Student: The target is phosphoribosylformylglycinamidine synthase subunit PurS, from Cyanobacteriota.

Target sequence: MPQRYLAHVYVTLRSAVLDPAGSAVCASLQQLGYEEVEQVRTGKYICLTLTAESEAQARERLAPMCDRLLANPTIEHYRFELERVPSSASVPS

Starting nanobody: EVQLVESGGGLVQPGGSLRLSCTASGMINRIDTMGWYRQAPGNQRELAATITSDGSTRYADSVKGRFTISRDKNTVYLQMNSLKPEDTAVYYCHLLDIDDEGWYRGYWGQGTQVTVSS

Predicted complex (target, then binder):
């Protein structure tokens, strides 16, 4: 029986990779008086709904999605959290 | 950086067997999952089998009972028995690395061709 899952995907640059947007934000915060801020790193939050037979299957499907599209494996890494969601009777995707 | 080297592909007749292997080298934090995916011409890359760090295995329905995945440290194997023409594809090794903070990075091999033809 297919189940519906909400996937919370977090994508950010690996720690060794320069983040110019994060550096700019950090500098701006310090100019505004928040000098205690030592580093800012930016990233993406991607939320998607999928169907799978189990949470294990959903994880097996998500990893290739991240590898092939949602994250750039050269410069980024990711993690995700899955939650099972009730079936919606009103608006199927 | 992690490199995956696959071997064991080839041409085989229907009903035959092949054993694929894939060795990971380089700076691996911790292997979460290793597996085999396959892509036939004109199709999307699809799962064949996975094995997690705790030894749990999962298989696509199309290969259950015929394929067996196993792992020895940084090497993963796929024993393919009772091969069918439908199994013809490029087989890709996949490694899901996880660091101490819980971040994943996925790595893929270059692929090895398996052809099942009478």
């Amino acid at each position: 029986m297919p189940q519906r899952y909400l996937a919370h995907v977090y994508v950010t640059l690996r720690s060794a990779v320069l983040d110019p947007a994060g550096s700019a934000v950090c500098a701006s915060l310090q100019q505004l008086g928040y000098e205690e801020v030592e580093q800012v790193r930016t990233g993406k939050y991607i939320c998607l709904t999928l169907t799978a037979e189990s949470e294990a299957q959903a994880r097996e499907r998500l990893a290739p999605m991240c590898d092939r599209l949602l994250a750039n494996p050269t410069i980024e890494h990711y993690r995700f959290e899955l939650e099972r969601v009730p079936s919606s009777a009103s608006v199927p995707s | 950086e992690v490199q995956l080297v696959e071997s064991g592909g080839g041409l085989v007749q229907p009903g035959g067997s092949l054993r694929l292997s894939c060795t990971a080298s380089g700076m691996i934090n911790r292997i979460d999952t290793m597996g085999w995916y396959r892509q036939a011409p004109g199709n999307q890359r699809e799962l064949a089998a996975t094995i997690t760090s705790d030894g749990s295995t999962r298989y696509a329905d199309s290969v259950k009972g015929r394929f067996t995945i196993s792992r020895d440290k940084n090497t993963v194997y796929l024993q393919m028995n009772s091969l069918k023409p439908e199994d013809t594809a490029v087989y890709y090794c996949h490694l899901l690395d996880i660091d101490d903070e819980g971040w994943y990075r996925g790595y893929w091999g270059q692929g090895t061709q398996v052809t099942v033809s009478s």

All structures and effects on binding here are computed predictions, not measurements.

Numbering each chain sequentially, what does T50Y with H94M do to the nanobody's binding?

Tutor: Predicted binding drops sharply. The binder's Thr50, in CDR2, and His94, in CDR3, hydrogen-bond to the target's helical residues Glu60 and Asp67, respectively. The variant has no reliable pose, perhaps because these acids lose well-placed polar partners. The start remains the working design.

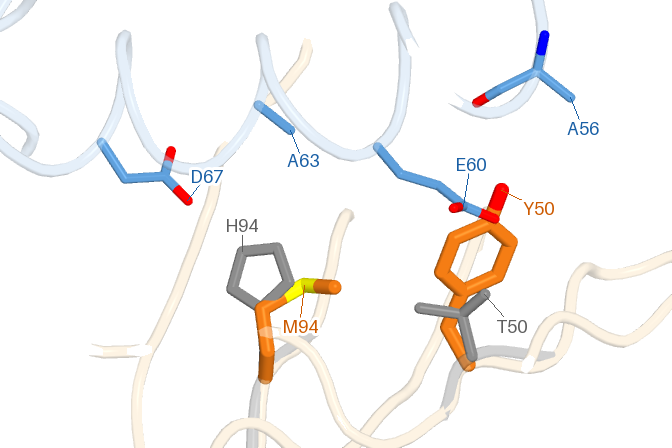
T50Y and H94M near target Glu60 and Asp67, with old side chains gray, new ones orange and target residues blue. Only one of the repeated predictions is pictured each time, with dashes for its possible hydrogen bonds; the discussion ignores those that don't recur across predictions.

Student: True or false: W103L with R105I would outperform the working design.

Tutor: False, it is predicted to do far worse. In CDR3, Trp103 covers the target's strand residues Tyr10, Thr12, His77, Tyr78 and Arg79, while Arg105 hydrogen-bonds to the backbone of target Pro73. No convincing complex emerges, possibly because leucine cannot cover what the broad ring does.

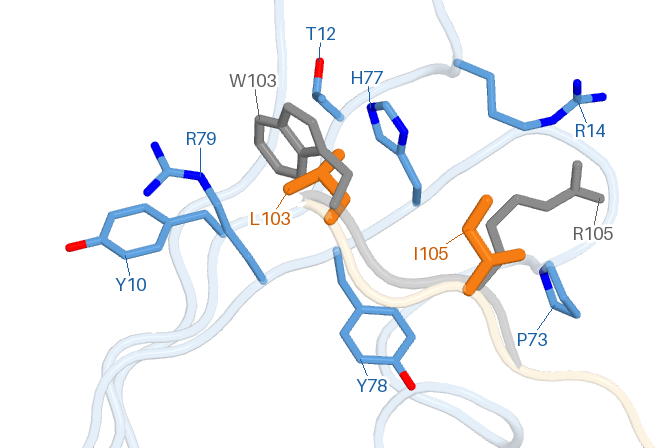
W103L and R105I near target Pro73, His77 and Tyr78.

Student: Is it correct that T57K with R58F outperforms the working design?

Tutor: Correct, it is predicted to bind better and becomes the working design. In CDR2, Thr57 has no steady contact, and Lys57 only grazes target Ser54 and Ala56. Phe58 gives up arginine's salt bridge to target Glu60 and lies against target Glu53 and Gln57.

The pose also shifts. Binder Asp32 gains a salt bridge to target Arg59, and binder Tyr37 gains a hydrogen bond to Glu60, while binder His94 turns from target Asp67 to Glu60. This rearrangement may explain the gain, but neither swap can be credited alone.

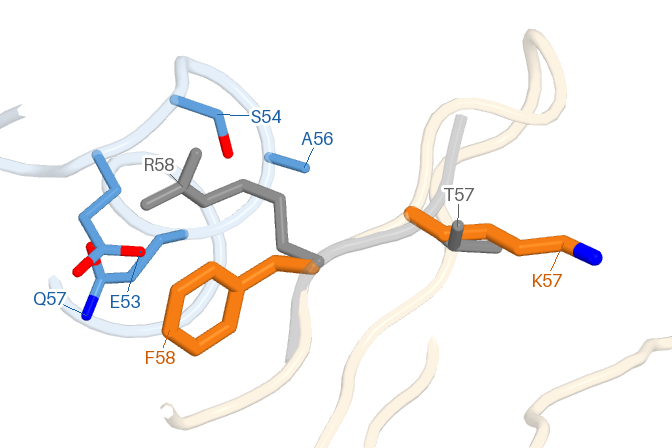
T57K and R58F near target Glu53, Ser54, Ala56 and Gln57.

Student: Is H94N with L96Y worth pursuing?

Tutor: No, modelled binding is much weaker. Binder His94 touches target Glu60 and Pro64, and binder Leu96 rests on target Ala63 and Phe80. The variant's placement is uncertain. Asparagine may be too short, or tyrosine may fit that hydrophobic patch poorly.

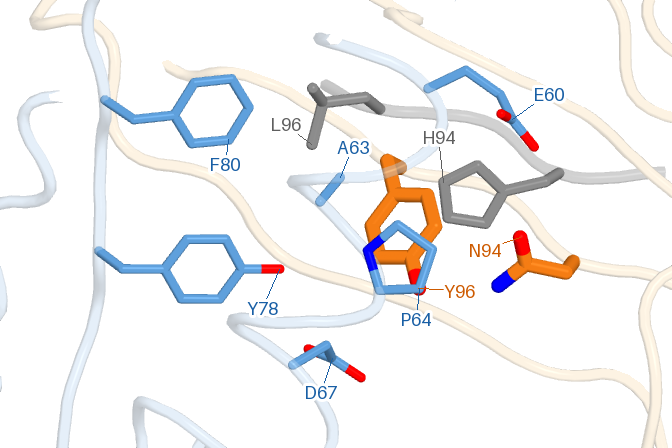
H94N and L96Y near target Glu60, Ala63, Pro64 and Phe80.

Student: How does F58I with G106A affect binding?

Tutor: Expected binding falls steeply, with no dependable pose. Isoleucine removes the binder's flat ring from target Glu53 and Gln57. Binder Gly106 only brushes target Asp67 and Tyr78, but alanine could restrict the loop's backbone.

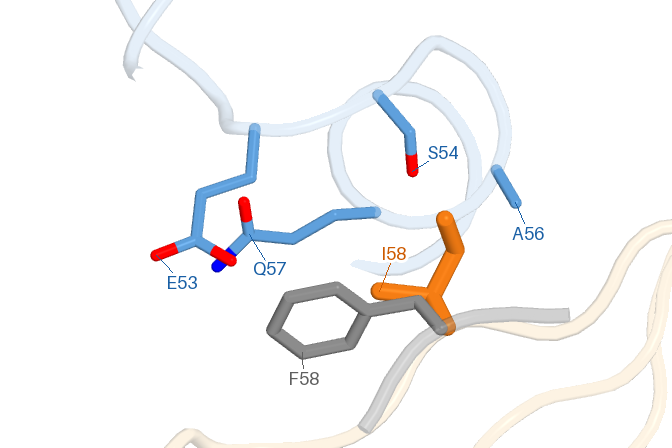
F58I near target Glu53 and Gln57.

Student: True or false: T50S with G102A would beat the working design.

Tutor: False, it is computed to fall far behind. Binder Thr50 contacts target Ala56 and hydrogen-bonds to Glu60, while binder Gly102 skims target Arg79. Serine keeps the hydroxyl but loses a methyl. The contacts don't readily explain why such small changes leave no trustworthy pose.

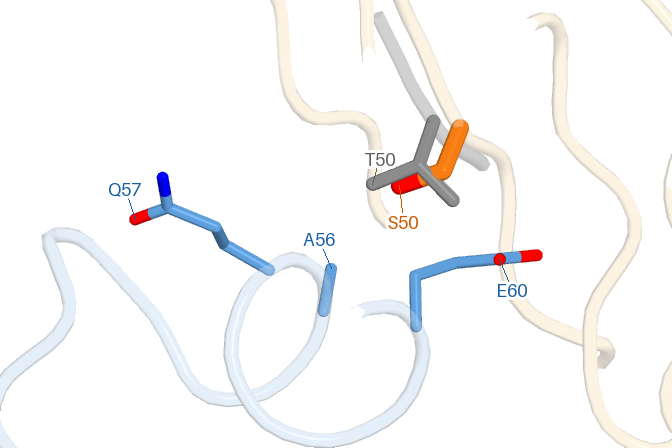
T50S near target Ala56, Gln57 and Glu60.

Student: Is it correct that W103Q with Y104I binds better?

Tutor: Incorrect, the prediction is far worse. Binder Tyr104 pairs its backbone with target Tyr78, lies along Tyr78, Arg79 and Phe80, and hydrogen-bonds to target Arg59. With both CDR3 rings gone, no clear pose remains, suggesting that these strands favor aromatic cover.

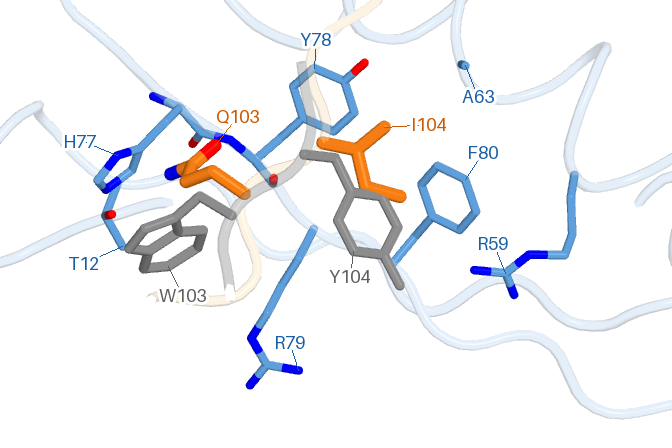
W103Q and Y104I near target His77, Tyr78, Arg79 and Phe80.

Student: Is S56M with L96M worth taking further?

Tutor: No, predicted binding is much poorer, and the docking is uncertain. Binder Ser56 hardly reaches target Ala56. Methionine keeps binder position 96 hydrophobic, so leucine's branched shape may matter against target Ala63 and Phe80, though either swap could be responsible.

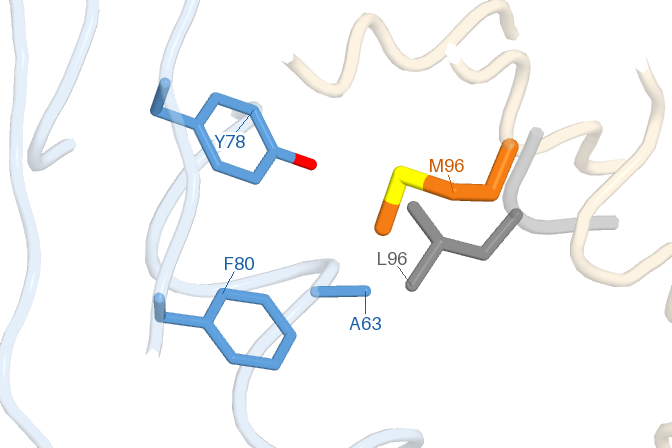
L96M near target Ala63, Tyr78 and Phe80.

Student: What is the impact of G35K with Y104W?

Tutor: Computed binding weakens greatly, with no settled pose. Gly35, in CDR1, lies just within reach of target Glu60. Lysine offers an opposite charge but may lack room, and tryptophan may not fit where the binder's tyrosine meets the target strand.

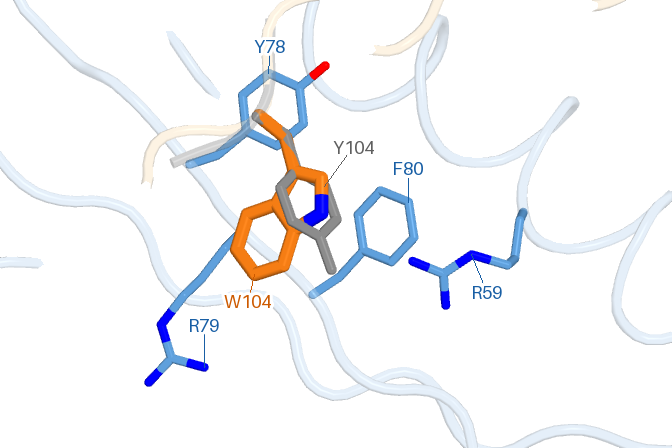
Y104W near target Arg59, Tyr78 and Phe80.

Student: True or false: L96R with G102L would outperform the working design.

Tutor: False, it is expected to bind far worse and cannot be placed reliably. Arginine would bring a charge to the leucine's nonpolar contact with target Ala63 and Phe80. Replacing binder Gly102 could also strain the loop.

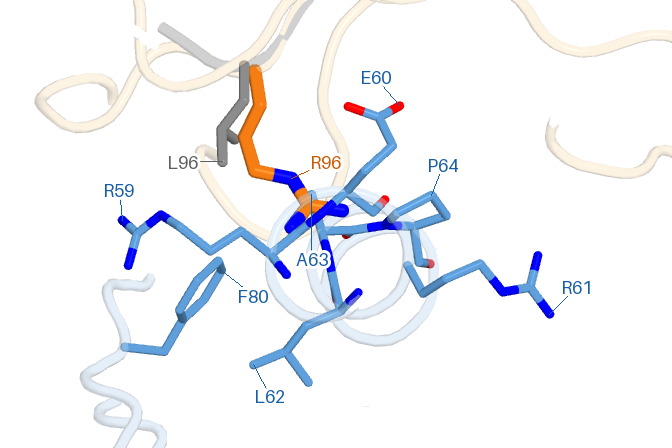
L96R near target Glu60, Ala63 and Phe80.

Student: Is it correct that G35L with R105S improves binding?

Tutor: Incorrect, modelled binding is far weaker, without a credible pose. Serine removes the binder's positive charge near target Arg14, which might seem helpful. Any relief may be outweighed by leucine crowding the space beside target Glu60.

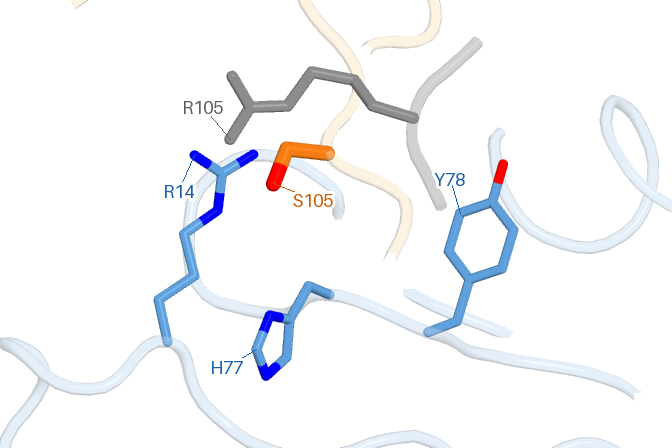
R105S near target Arg14, His77 and Tyr78.

Student: Is T50L with W103N worth pursuing?

Tutor: No, it is predicted to bind worse, although it keeps a pose. Binder Leu50 touches target Gln57 and Glu60 but lacks threonine's hydrogen bond. Binder Asn103 reaches only target His77, losing tryptophan's hydrogen bond there and its contacts with Thr12, Tyr78 and Arg79. Binder Leu96 also leaves target Phe80. New contacts around target Arg59 apparently don't compensate.

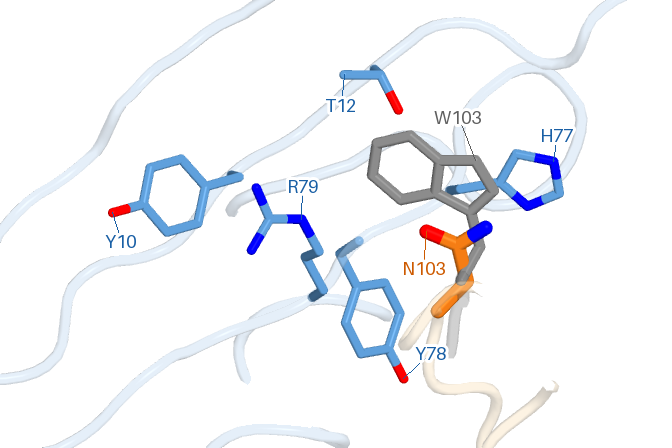
W103N near target Thr12, His77, Tyr78 and Arg79.

Student: What does G35M with Y104S do to binding?

Tutor: Predicted strength falls a long way, and the pose is unresolved. Serine removes the binder's ring from target Tyr78, Arg79 and Phe80, while methionine adds bulk where glycine may be all that fits.

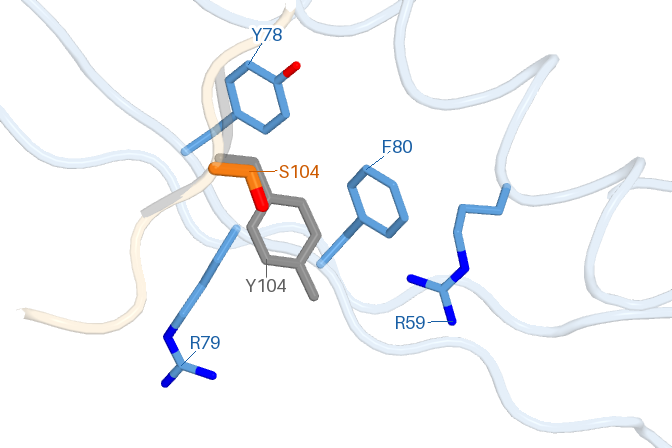
Y104S near target Tyr78, Arg79 and Phe80.

Student: True or false: Y104F with R105K would beat the working design.

Tutor: True, it is predicted to bind better and becomes the working design. Binder Phe104 keeps the backbone pairing with target Tyr78 and the contacts along that strand. Tyrosine's hydrogen bonds to target Arg59 and the Phe80 backbone disappear, so the hydroxyl seems dispensable here. Binder Lys105 grazes Tyr78 and no longer holds a positive charge close to target Arg14. Reduced repulsion may help, but the two effects aren't separated.

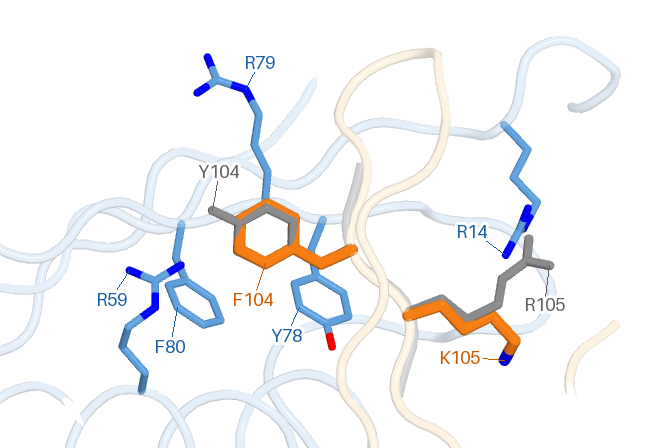
Y104F and R105K near target Arg14, Arg59, Tyr78 and Phe80.

Student: Is it correct that F58R with F104Y outperforms that design?

Tutor: Incorrect, computed binding is far worse. Both binder phenylalanines, one against target Glu53 and Gln57 and one along the strand, revert to their starting residues. Those residues support a pose in the starting design but none with confidence here, which the contacts don't explain.

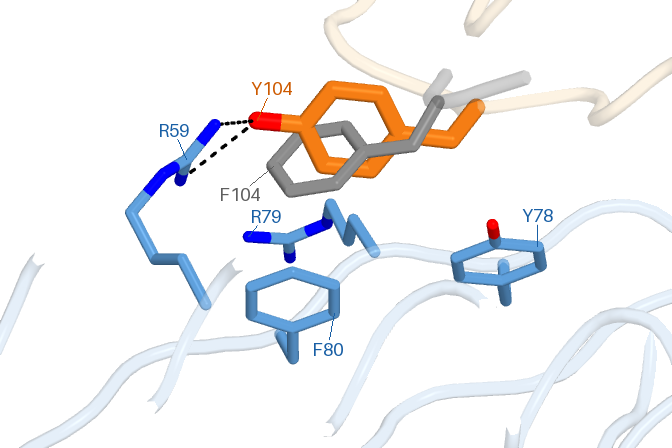
F104Y near target Arg59, Tyr78 and Phe80.

Student: Is F58R with F104T worth taking further?

Tutor: No, expected binding is much weaker, with no firm placement. Threonine probably cannot match the ring's reach across target Tyr78, Arg79 and Phe80. However, this variant shares F58R with the previous one, so that swap could contribute to both losses.

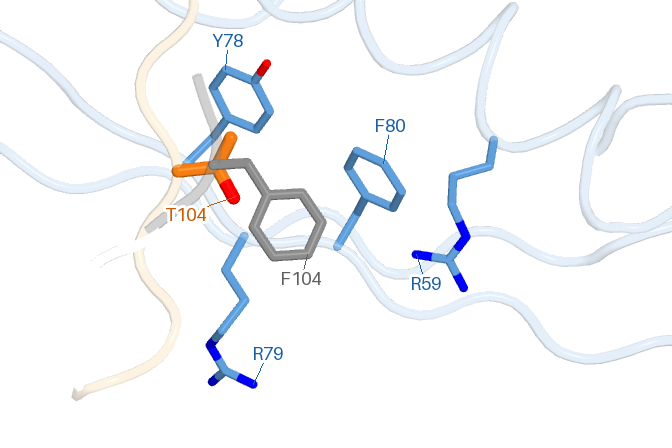
F104T near target Tyr78, Arg79 and Phe80.

Student: How does T33S with W103A affect binding?

Tutor: Predicted binding drops heavily, leaving the pose in doubt. Thr33, in CDR1, hydrogen-bonds to target Glu60, which serine could in principle still do. Alanine cannot replace tryptophan's broad surface or its hydrogen bond to target His77, a plausible but unisolated cause.

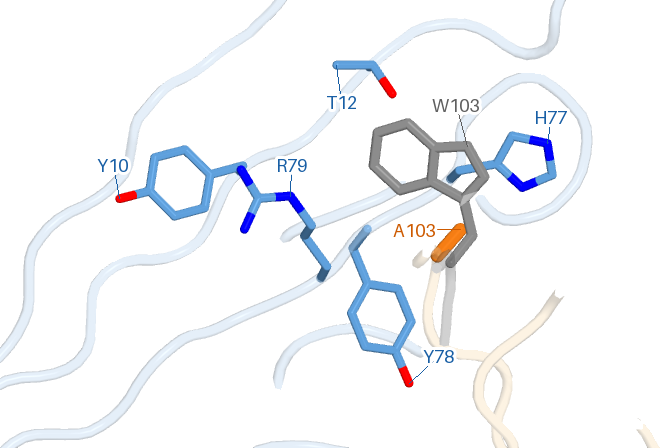
W103A near target Thr12, His77, Tyr78 and Arg79.

Student: Which design is best overall?

Tutor: The one carrying T57K, R58F, Y104F and R105K. It is predicted to bind far better than the start, with moderate confidence in its interface.

Its sequence: EVQLVESGGGLVQPGGSLRLSCTASGMINRIDTMGWYRQAPGNQRELAATITSDGSKFYADSVKGRFTISRDKNTVYLQMNSLKPEDTAVYYCHLLDIDDEGWFKGYWGQGTQVTVSS

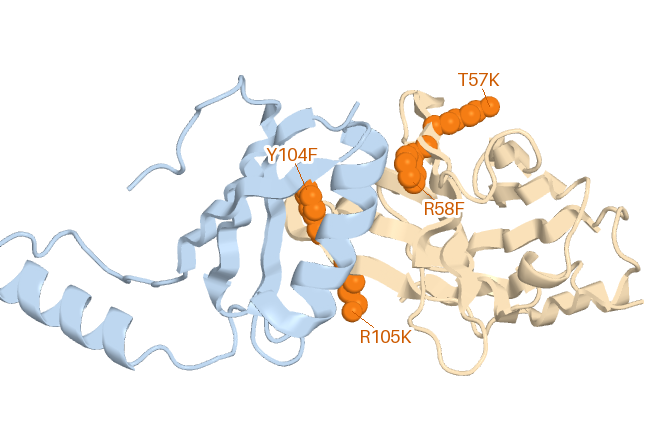
The final complex, with the target pale blue, the binder pale orange and side chains that differ from the start as orange spheres.

Student: What does this target want from a binder?

Tutor: On the target's strands, the predictions favor aromatic CDR3 residues: Trp103 across Thr12 and His77 to Arg79, and Phe104 along Tyr78 to Phe80, with its backbone paired to Tyr78. Binder Leu96 supplies a branched hydrophobic link between target Phe80 and Ala63.

On the helical side, they favor hydrogen-bond donors around target Glu60, supplied by binder Thr33, Tyr37, Thr50 and His94. They also favor an acid at binder position 32 facing target Arg59, and a ring at 58 against target Glu53 and Gln57.

They disfavor variants that remove those rings, replace the binder's Thr50, His94 or Leu96, or enlarge its Gly35, Gly102 or Gly106. Positive charge close to target Arg14 may also be worth avoiding. Because every variant pairs two swaps, each single-position preference remains an inference.